The starting design is an antibody Fv, made of a heavy and a light variable domain, set against a toxin-activating lysine-acyltransferase from Chitinibacteraceae. The target sequence may cover only one domain of that enzyme.

Target: MLQIKFEPDSFEEGISRQVGFAAKIMSENKKYMQFQFAAIPQWIRMPVLHEQCKFFFDGGGDPVGFVTWAMVSEKTLATILRDKDYILHASEWNDGEIIWIMDLCVNRNHFKPVFQYLKTFDFGGRDIYSAKRKIDGSFIRMKKWR

Starting design: VH: EVKLEESGGGLVQPGGSMKLSCAASGFGIKGLSIDWVRQSPEKGLEWVAEIQSKSENYAIHYAESVKGRFTVSRDDSKSSVYLQMNSLRAEDTGIYYCSGLLLGYWGQGTLVTVSA VL: QVVLTQSPGIMSASPGEKVTITCSASSSVKEVYWFQQKPGTSPKLWIYSTNKLVSGVPARFRGSGSGTSYSLTISRMEAEDAATYYCQQDTKTSKTFGGGTKLEIK

Predicted complex (target, then binder):
């Protein structure tokens, strides 16, 4: 029997709201709008579940950017560095203490202030890395943030 | 830029001691395992020792050829690893690299010569 | 302790020639790694988990094998492939390198 009901906000609704923010931001970005829908469970839902994400809003309350990261072990980091197309297993999103920035998707008008915020954000004294990429998006090497 | 840099090599007599240092710059070693690997014309590359990260309880392993004579240690706050070498023998002669073998980072090596 | 024996110790190949380097283990191992080293430089991880190329390694390289028998193959030799290649195995408590294969261009 189909049930149609309205319920109070729940943990899963909070997760879905954040995923919705990410999807909206991605749909407004030329690179990210071309991602397959499978990117949502693989790249967005996992870090949202682990609270390994930040969302940025403009003065009107509209979502304009997000960043996601994994907290990885040395073995997981090695795999990421060796295979530029590697898709993290669910258990690898938080299997260590090394911060690997996964995605930074920001509206063009807000890129500078978001980037400046992230340079000063405290990740609890952990080492922070991301991919250094060519203009065409291809991987070059690991880059340390600070 | 990510860099590993070895130092402390030189000439030493058989039975002598020497301490090698490995300093990382451009990255921290806190979450990483670091290995010592040596190289000679006769044997090529030879793994010497490993010191693992905190998440692996700082486990230490040695090659049988150096066990009891060499001691590896680390200081994560200085992003450094050390190799204390005692009771040195002629067969210990070679270029000593520190390496993050899993991540593929290697230093340029420091030469150790054990000769009477 | 596992001993890795590489063959041949030295070889030469002309451009375009197929090259095969072997690595034989004294007992069964789960997988091997391959390192490339050029004169005056440190080794580089080239192939991991037996048959997976590190990103950026030319597609002409191939790793294969299982148990005690492993190989690195170059489908068409290029001058830049001249180097020494080492196989390596990794157990929980020890690591072993092969003796190396020096590959020269004719």
């Amino acid at each position: 029997m189909l049930q149609i009901k309205f319920e109070p906000d729940s943990f899963e609704e909070g997760i879905s709201r954040q995923v919705g923010f990410a999807a909206k931001i991605m749909s407004e970005n030329k690179k990210y709008m071309q991602f397959q829908f499978a990117a949502i469970p693989q790249w967005i839902r996992m870090p949202v579940l682990h609270e390994q994400c930040k969302f940025f809003f403009d003065g009107g309350g509209d979502p304009v950017g997000f960043v996601t990261w994994a907290m990885v072990s040395e073995k997981t980091l090695a795999t990421i560095l060796r295979d530029k197309d590697y898709i993290l297993h669910a258990s690898e999103w938080n299997d260590g203490e090394i911060i690997w920035i996964m995605d930074l998707c920001v509206n063009r008008n807000h890129f500078k202030p978001v980037f400046q915020y992230l340079k000063t954000f405290d990740f609890g004294g952990r080492d922070i890395y991301s991919a250094k990429r060519k203009i065409d998006g291809s991987f070059i090497r690991m880059k340390k943030w600070r | 830029e990510v860099k590993l840099e070895e130092s402390g090599g030189g000439l030493v007599q058989p039975g002598g001691s020497m301490k090698l240092s490995c300093a990382a710059s451009g990255f921290g070693i806190k979450g990483l395992s670091i290995d010592w690997v040596r190289q000679s014309p006769e044997k090529g590359l030879e793994w010497v020792a490993e010191i693992q990260s905190k998440s692996e309880n700082y486990a230490i392993h040695y090659a049988e050829s150096v066990k009891g004579r060499f001691t590896v240690s680390r200081d994560d706050s200085k992003s450094s690893v050390y190799l204390q070498m005692n009771s040195l023998r002629a067969e210990d002669t070679g270029i000593y690299y520190c390496s993050g073998l899993l991540l593929g980072y290697w230093g340029q090596g420091t030469l150790v010569t054990v000769s009477a | 302790q596992v001993v890795l024996t590489q063959s041949p110790g030295i070889m030469s190949a002309s451009p375009g020639e197929k090259v095969t380097i072997t690595c034989s283990a004294s007992s069964s191992v789960k997988e091997v790694y391959w390192f490339q080293q050029k004169p005056g430089t440190s080794p580089k991880l080239w192939i991991y988990s037996t048959n997976k190329l590190v990103s950026g390694v030319p597609a002409r390289f191939r790793g294969s094998g299982s148990g005690t028998s492993y190989s690195l193959t170059i489908s068409r030799m290029e001058a830049e492939d001249a180097a020494t290649y080492y196989c390596q195995q990794d157990t929980k408590t020890s690591k072993t390198f092969g003796g190396g294969t020096k590959l020269e261009i004719k």

Residues are numbered sequentially along each chain, not by an antibody numbering scheme. All structures and outcomes here are computed, with the effect of each change inferred from a predicted complex and never measured.

The binder sits against a target helix running through E74 to R82, and against the strands beside it. In CDR-H3, heavy L102 and L103 lie along the helix, while heavy Y105 reaches the strand residue M142. CDR-H1 spans both surfaces, with heavy F27 and G28 at the target's Y129 and heavy L32 and S33 at its E74. Light L45, Y48 and S55 gather around the target's R82.

## Trial 1: heavy F27Q

Heavy F27, in CDR-H1, rests against the target's Y129, and the change replaces its ring with a polar amide. In the F27Q variant, the binder's predicted hold on the target is far weaker.

No reliable bound arrangement emerges, so there are no new contacts to read. A likely explanation is that the face of Y129 suits a nonpolar partner, whereas glutamine gives up water on burial and offers little in return. F27 stays.

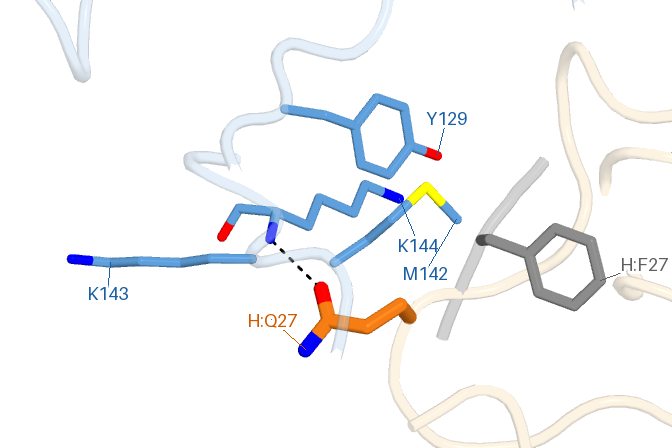
Heavy F27Q near target Y129, M142, K143 and K144, with the old side chain gray, the new one orange and the target's residues blue. These views use one predicted model apiece and draw its polar contacts as dashes; the text goes by what most predictions agree on, which may be fewer bonds.

## Trial 2: heavy S33N

Heavy S33, also in CDR-H1, hydrogen bonds to the target's E74 through both its backbone and its hydroxyl. Predicted binding strength for the S33N variant is far lower than for the starting design.

The variant cannot be placed on the target with confidence. Asparagine can donate hydrogen bonds too, so the size of the loss is not obvious from the chemistry. Its short, flat amide may fit poorly in this part of the loop. The change is dropped.

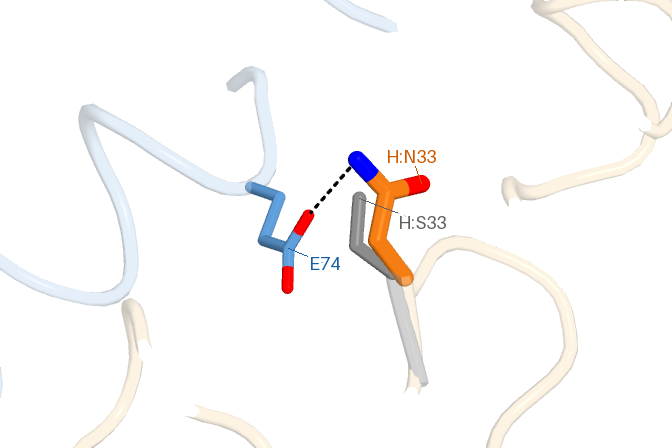
Heavy S33N beside target E74.

## Trial 3: heavy L103R

Heavy L103, in CDR-H3, covers L77, A78 and L81 on the target helix. Here is the prediction for L103R: binding is sharply down.

No dependable complex is found. Those target residues form a nonpolar patch, and arginine would probably bring a charge onto it with nothing to compensate, close to the like charge of the target's R82. The starting design remains the best design so far.

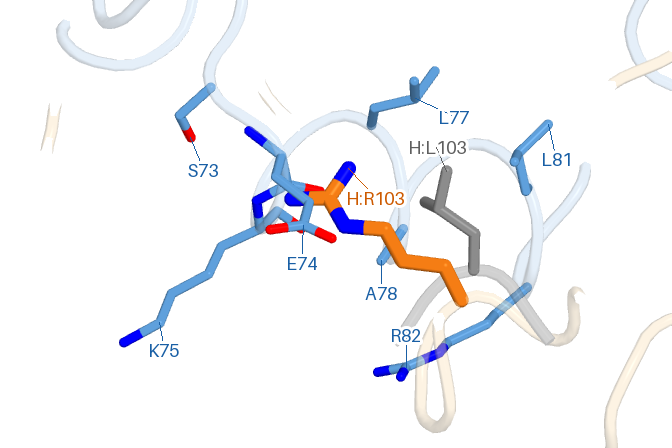
Heavy L103R, with the variant laid onto the earlier design's pose, near target S73, E74, K75, L77, A78, L81 and R82.

## Trial 4: heavy G31S

Heavy G31, in CDR-H1, only grazes the target's E74 and I98. G31S yields a binder that is predicted to grip the target more firmly than the starting design does.

The serine settles against I98, and neighboring heavy K30 gains a hydrogen bond to the backbone of the target's G125. A small side chain seems to fill space that glycine leaves empty, and it may also steady the loop, since serine allows fewer backbone conformations. G31S is carried forward.

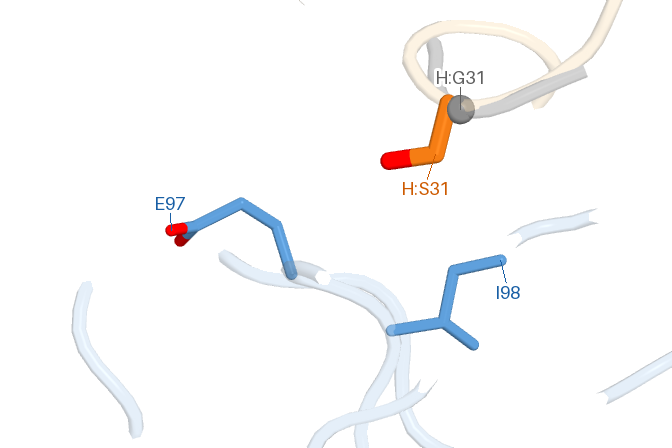
Heavy G31S near target E97 and I98.

## Trial 5: heavy F27I

This change exchanges the ring of heavy F27, which lies against the target's Y129, for a branched aliphatic side chain. In the F27I variant, the modelled hold on the target is stronger than in the best design so far.

Isoleucine keeps the contact with Y129 and adds one with the target's M142. Read alongside F27Q, this suggests that the position needs nonpolar character but not an aromatic ring, and that the branched shape nestles better between the two strand residues. F27I joins G31S.

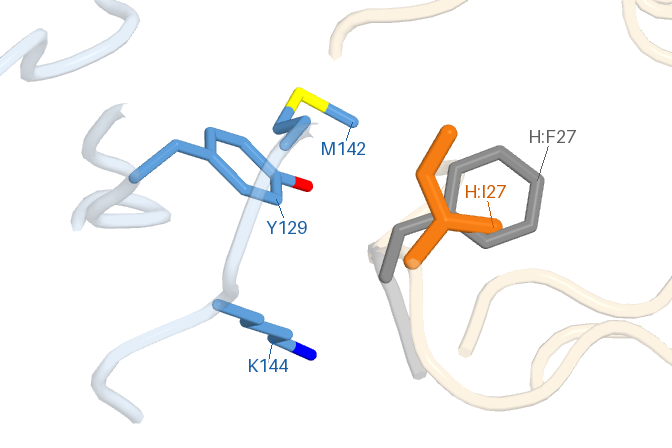
Heavy F27I near target Y129, M142 and K144.

## Trial 6: light L53Q

Light L53, in CDR-L2, makes only glancing contact with the target's R82. Computed binding strength for the L53Q variant is about level with the best design so far.

Glutamine brushes R82 just as lightly. The position appears to lie at the rim of the interface, where a nonpolar and a polar side chain serve about equally well. L53 is retained.

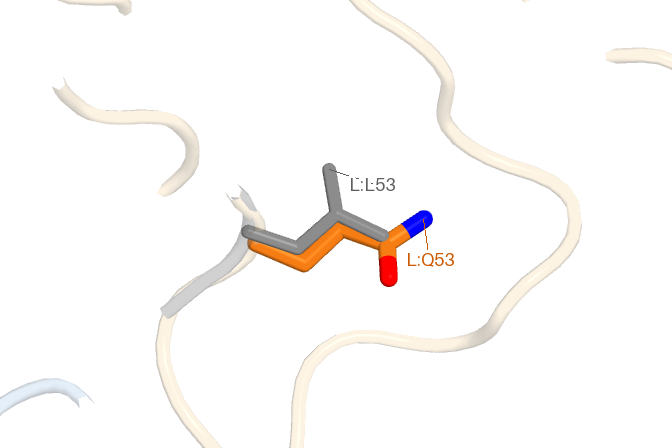
Light L53Q, with no target residue close enough to be drawn.

## Trial 7: heavy S33L

Leucine replaces heavy S33, whose backbone and hydroxyl both bond to the target's E74. The prediction for S33L is that binding is down.

The backbone hydrogen bond survives, but the side-chain bond is gone, and heavy L103 loses contact with the target's L81. Leucine probably suits this spot poorly because it sets a purely nonpolar group beside a carboxylate, and its bulk may also nudge CDR-H3. S33 stays.

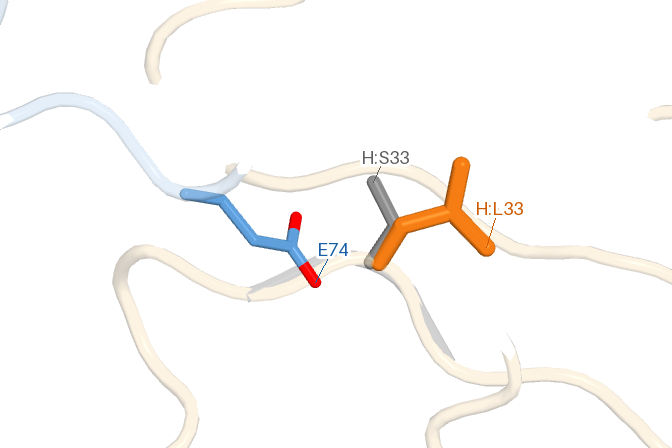
Heavy S33L beside target E74.

## Trial 8: light V54Q

Light V54, in CDR-L2, lies just within reach of the target's R82. Compared with the best design so far, V54Q yields a binder expected to grip the target far less firmly.

The glutamine does form a hydrogen bond to R82. Further bonds appear from heavy S31 to the target's D127 and Y129, and from heavy S55 to the backbone of its E97. However, heavy L32 leaves E74, and heavy L103 leaves L77 and L81. The binder seems to shift as a whole, and the added polar contacts apparently do not repay the lost packing on the helix. The change is not kept.

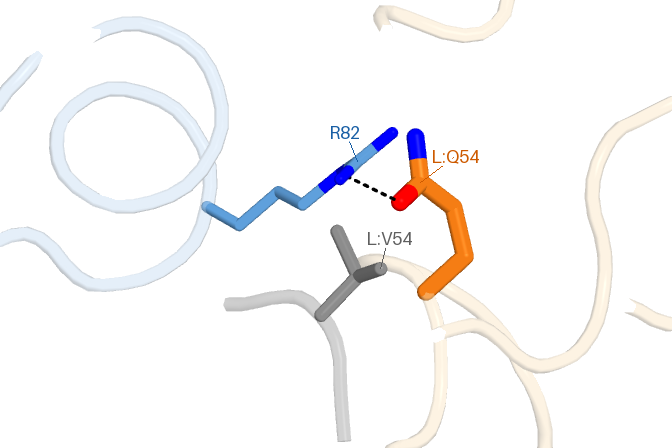
Light V54Q beside target R82.

## Trial 9: heavy L102K

Heavy L102, in CDR-H3, now lies against the target's E74, K75 and A78, with its backbone hydrogen bonded to R82. In the L102K variant, the predicted hold on the target is far weaker.

The complex is too uncertain to interpret. Lysine might in principle pair with E74, but K75 and R82 are also close, and a flexible, charged chain is probably a poor substitute for leucine's compact fit over A78. L102 stays.

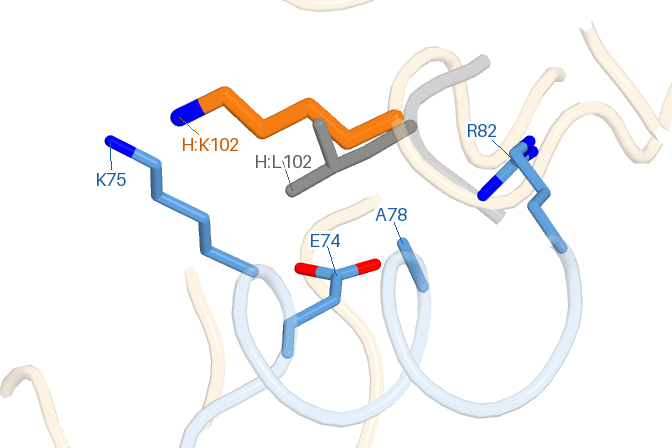
Heavy L102K near target E74, K75, A78 and R82.

## Trial 10: heavy L102H

Histidine now takes the place of heavy L102 against the target's E74, K75 and A78. Modelled binding strength for the L102H variant is far lower than for the best design so far.

Again the binder finds no well-defined placement. Histidine is mostly uncharged at neutral pH, so charge repulsion alone is unlikely to account for this position's sensitivity. The loss of an aliphatic surface that fits the helix is a more plausible common cause. The change is discarded.

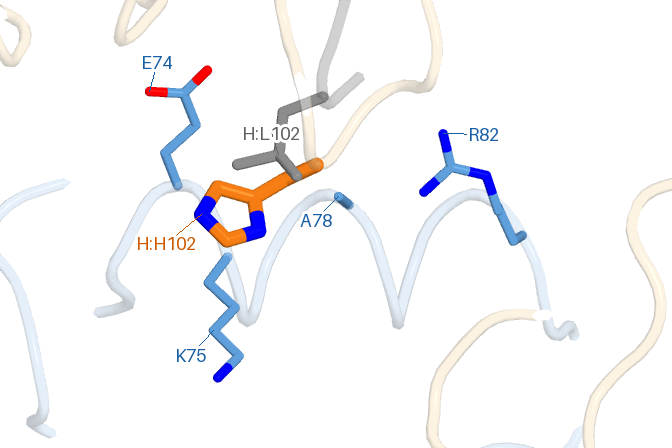
Heavy L102H near target E74, K75, A78 and R82.

## Trial 11: heavy L102R

Arginine offers longer reach than heavy L102 from the same spot over the target's E74, K75 and A78. For L102R, the computed verdict is that binding is steeply down.

This variant also lacks a trustworthy bound arrangement. Lysine, histidine and arginine all bring polar groups to a place that appears to favor nonpolar packing, even though charged target residues border it. The leucine is kept.

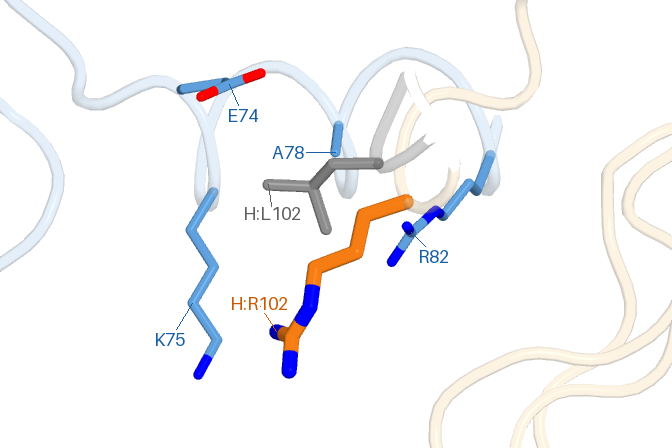
Heavy L102R, with the variant laid onto the earlier design's pose, near target E74, K75, A78 and R82.

## Trial 12: heavy G104F

Heavy G104, in CDR-H3, has no lasting contact with the target, and the change gives it a large aromatic side chain. G104F yields a binder predicted to grip the target more firmly than the best design so far.

The ring lies against the target's L81 and R82, and the loop's contacts are redistributed. Heavy L103 gives up L77, A78 and L81, while heavy L101 takes up E74, L77 and A78. The gain plausibly comes from fuller coverage of the helix, as phenylalanine suits both a leucine and the long side chain of an arginine. The nonpolar patch stays covered, although by different residues. G104F is carried forward with G31S and F27I.

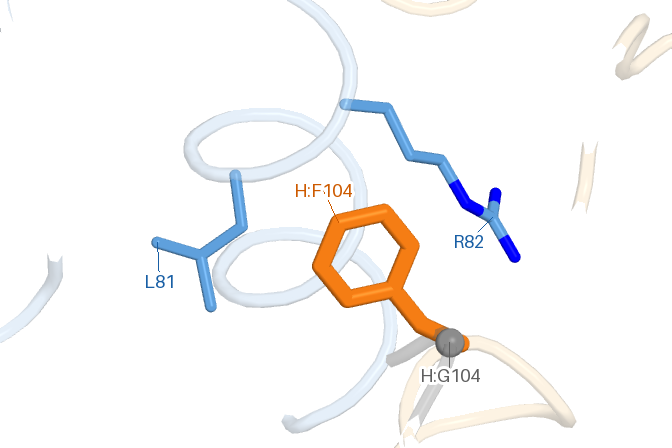
Heavy G104F near target L81 and R82.

## Trial 13: heavy I27K

Heavy I27 sits against the target's Y129 and M142, and the change puts a charged side chain there. In the I27K variant, the binder's expected hold on the target is much weaker.

Lysine loses both contacts and makes only a backbone hydrogen bond to the target's K144. The start of the heavy chain moves in, with heavy E1 forming a salt bridge to the target's R141 and heavy V2 meeting Y129. This altered arrangement does not appear to compensate, which supports the inference that position 27 needs a nonpolar side chain. I27 stays.

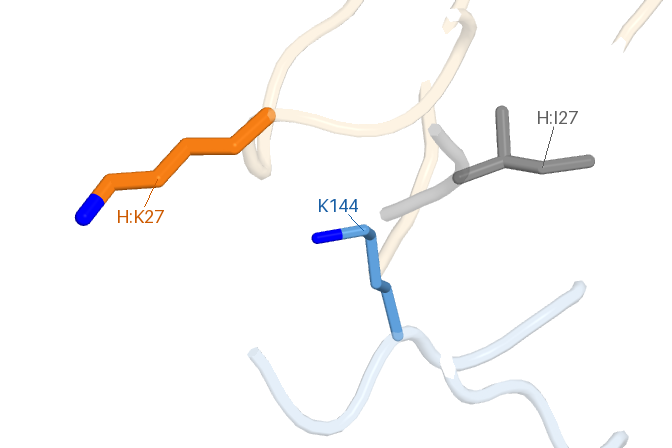
Heavy I27K near target K144, with the old binder laid onto the new pose.

## Trial 14: heavy L32R

Heavy L32, in CDR-H1, leans on the target's E74. Predicted binding strength for the L32R variant falls far below that of the best design so far.

The arginine forms no salt bridge with E74 and lies against the target's I98 instead. Heavy G28 loses its backbone bond to Y129, and heavy K30 loses G125 and D127, while heavy E1 and V2 pick up the target's R141 and M142, respectively. The longer, charged side chain seems to pull CDR-H1 out of position, so a nearby opposite charge is no guarantee of pairing. The change is dropped.

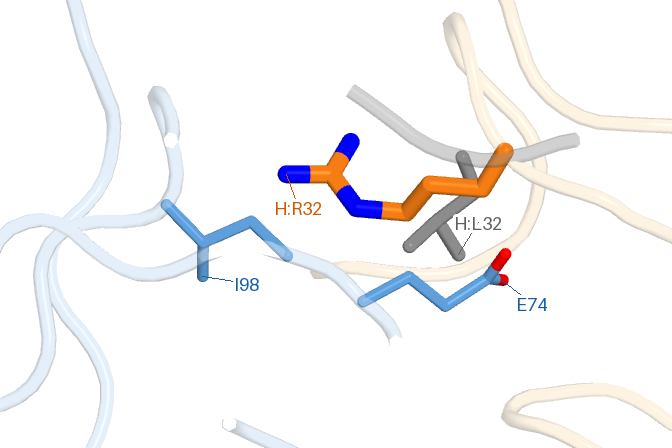
Heavy L32R near target E74 and I98.

## Trial 15: light S55R

Light S55, in CDR-L2, hydrogen bonds to the backbone of the target's R82 and K84 and rests against K84. Here is the prediction for S55R: binding is essentially flat.

Arginine keeps the backbone-to-backbone bond with R82, bonds to the backbone of the target's I80, L81 and D83, and reaches its F139. The K84 contacts disappear, and heavy L102 loses A78. The gains and losses appear to cancel, so S55 is retained.

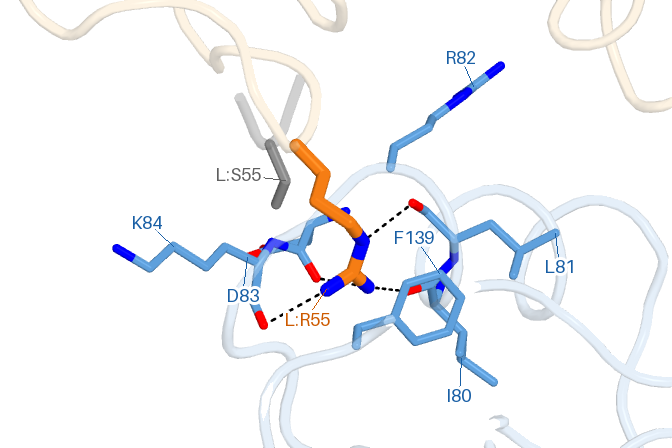
Light S55R near target I80, L81, R82, D83, K84 and F139.

## Trial 16: heavy S33K

Lysine replaces heavy S33, which bonds to the target's E74 through backbone and hydroxyl. S33K yields a binder predicted to grip the target about as firmly as the best design so far.

Only the backbone bond remains, no salt bridge forms, and heavy L101 loses contact with E74. The serine hydroxyl therefore seems dispensable, and a larger side chain can be accommodated. Lysine's flexibility and general attraction to the carboxylate may offset the lost bond, but the contacts do not explain why it fares better than leucine or asparagine, both tried in earlier designs. S33 stays.

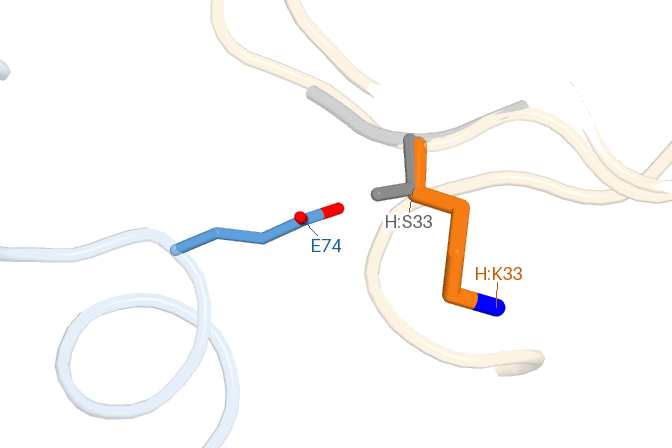
Heavy S33K beside target E74.

## The resulting design

The best design overall carries heavy F27I, G31S and G104F, with the light chain unchanged. Its interface is modelled with confidence, and its predicted binding is far stronger than that of the starting design.

Final design: VH: EVKLEESGGGLVQPGGSMKLSCAASGIGIKSLSIDWVRQSPEKGLEWVAEIQSKSENYAIHYAESVKGRFTVSRDDSKSSVYLQMNSLRAEDTGIYYCSGLLLFYWGQGTLVTVSA VL: QVVLTQSPGIMSASPGEKVTITCSASSSVKEVYWFQQKPGTSPKLWIYSTNKLVSGVPARFRGSGSGTSYSLTISRMEAEDAATYYCQQDTKTSKTFGGGTKLEIK

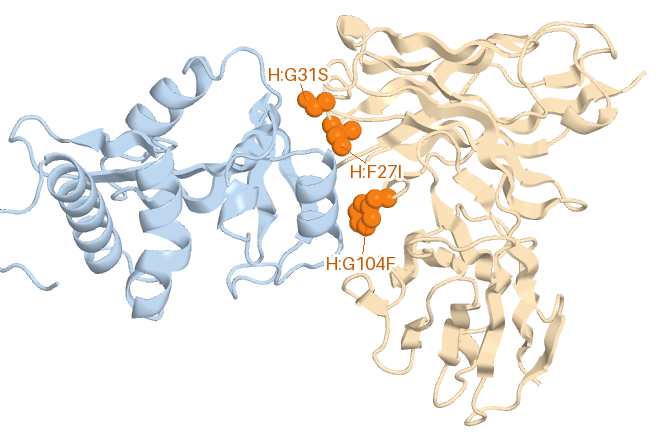
The whole final complex, with the target pale blue, the binder pale orange and the side chains that differ from the start as orange spheres.

## What this target wants from a binder

The predictions favor nonpolar coverage of the target helix from E74 to R82. Leucines at heavy 101 and 102 and phenylalanine at heavy 104 provide it, with heavy Y105 also meeting L81. On the strands, they favor a branched nonpolar residue at heavy 27 against Y129 and M142, and serine over glycine at heavy 31 against I98.

Around this core, the favored design keeps heavy L32 against E74 and retains backbone hydrogen bonds from heavy G28 to Y129, heavy S33 to E74, and heavy L102 and light S55 to R82. Light L45 and Y48 also flank R82. Heavy 33 accepts serine or lysine, light 53 tolerates glutamine, and light 55 tolerates arginine, though none of these substitutions brings a predicted gain.

The predictions argue against polar or positively charged replacements at heavy 27 and 102, arginine at heavy 32 or at heavy 103 while it covers the helix, asparagine or leucine at heavy 33, and glutamine at light 54. Above all, they disfavor new hydrogen bonds or salt bridges that come at the cost of close nonpolar packing on the helix and strands.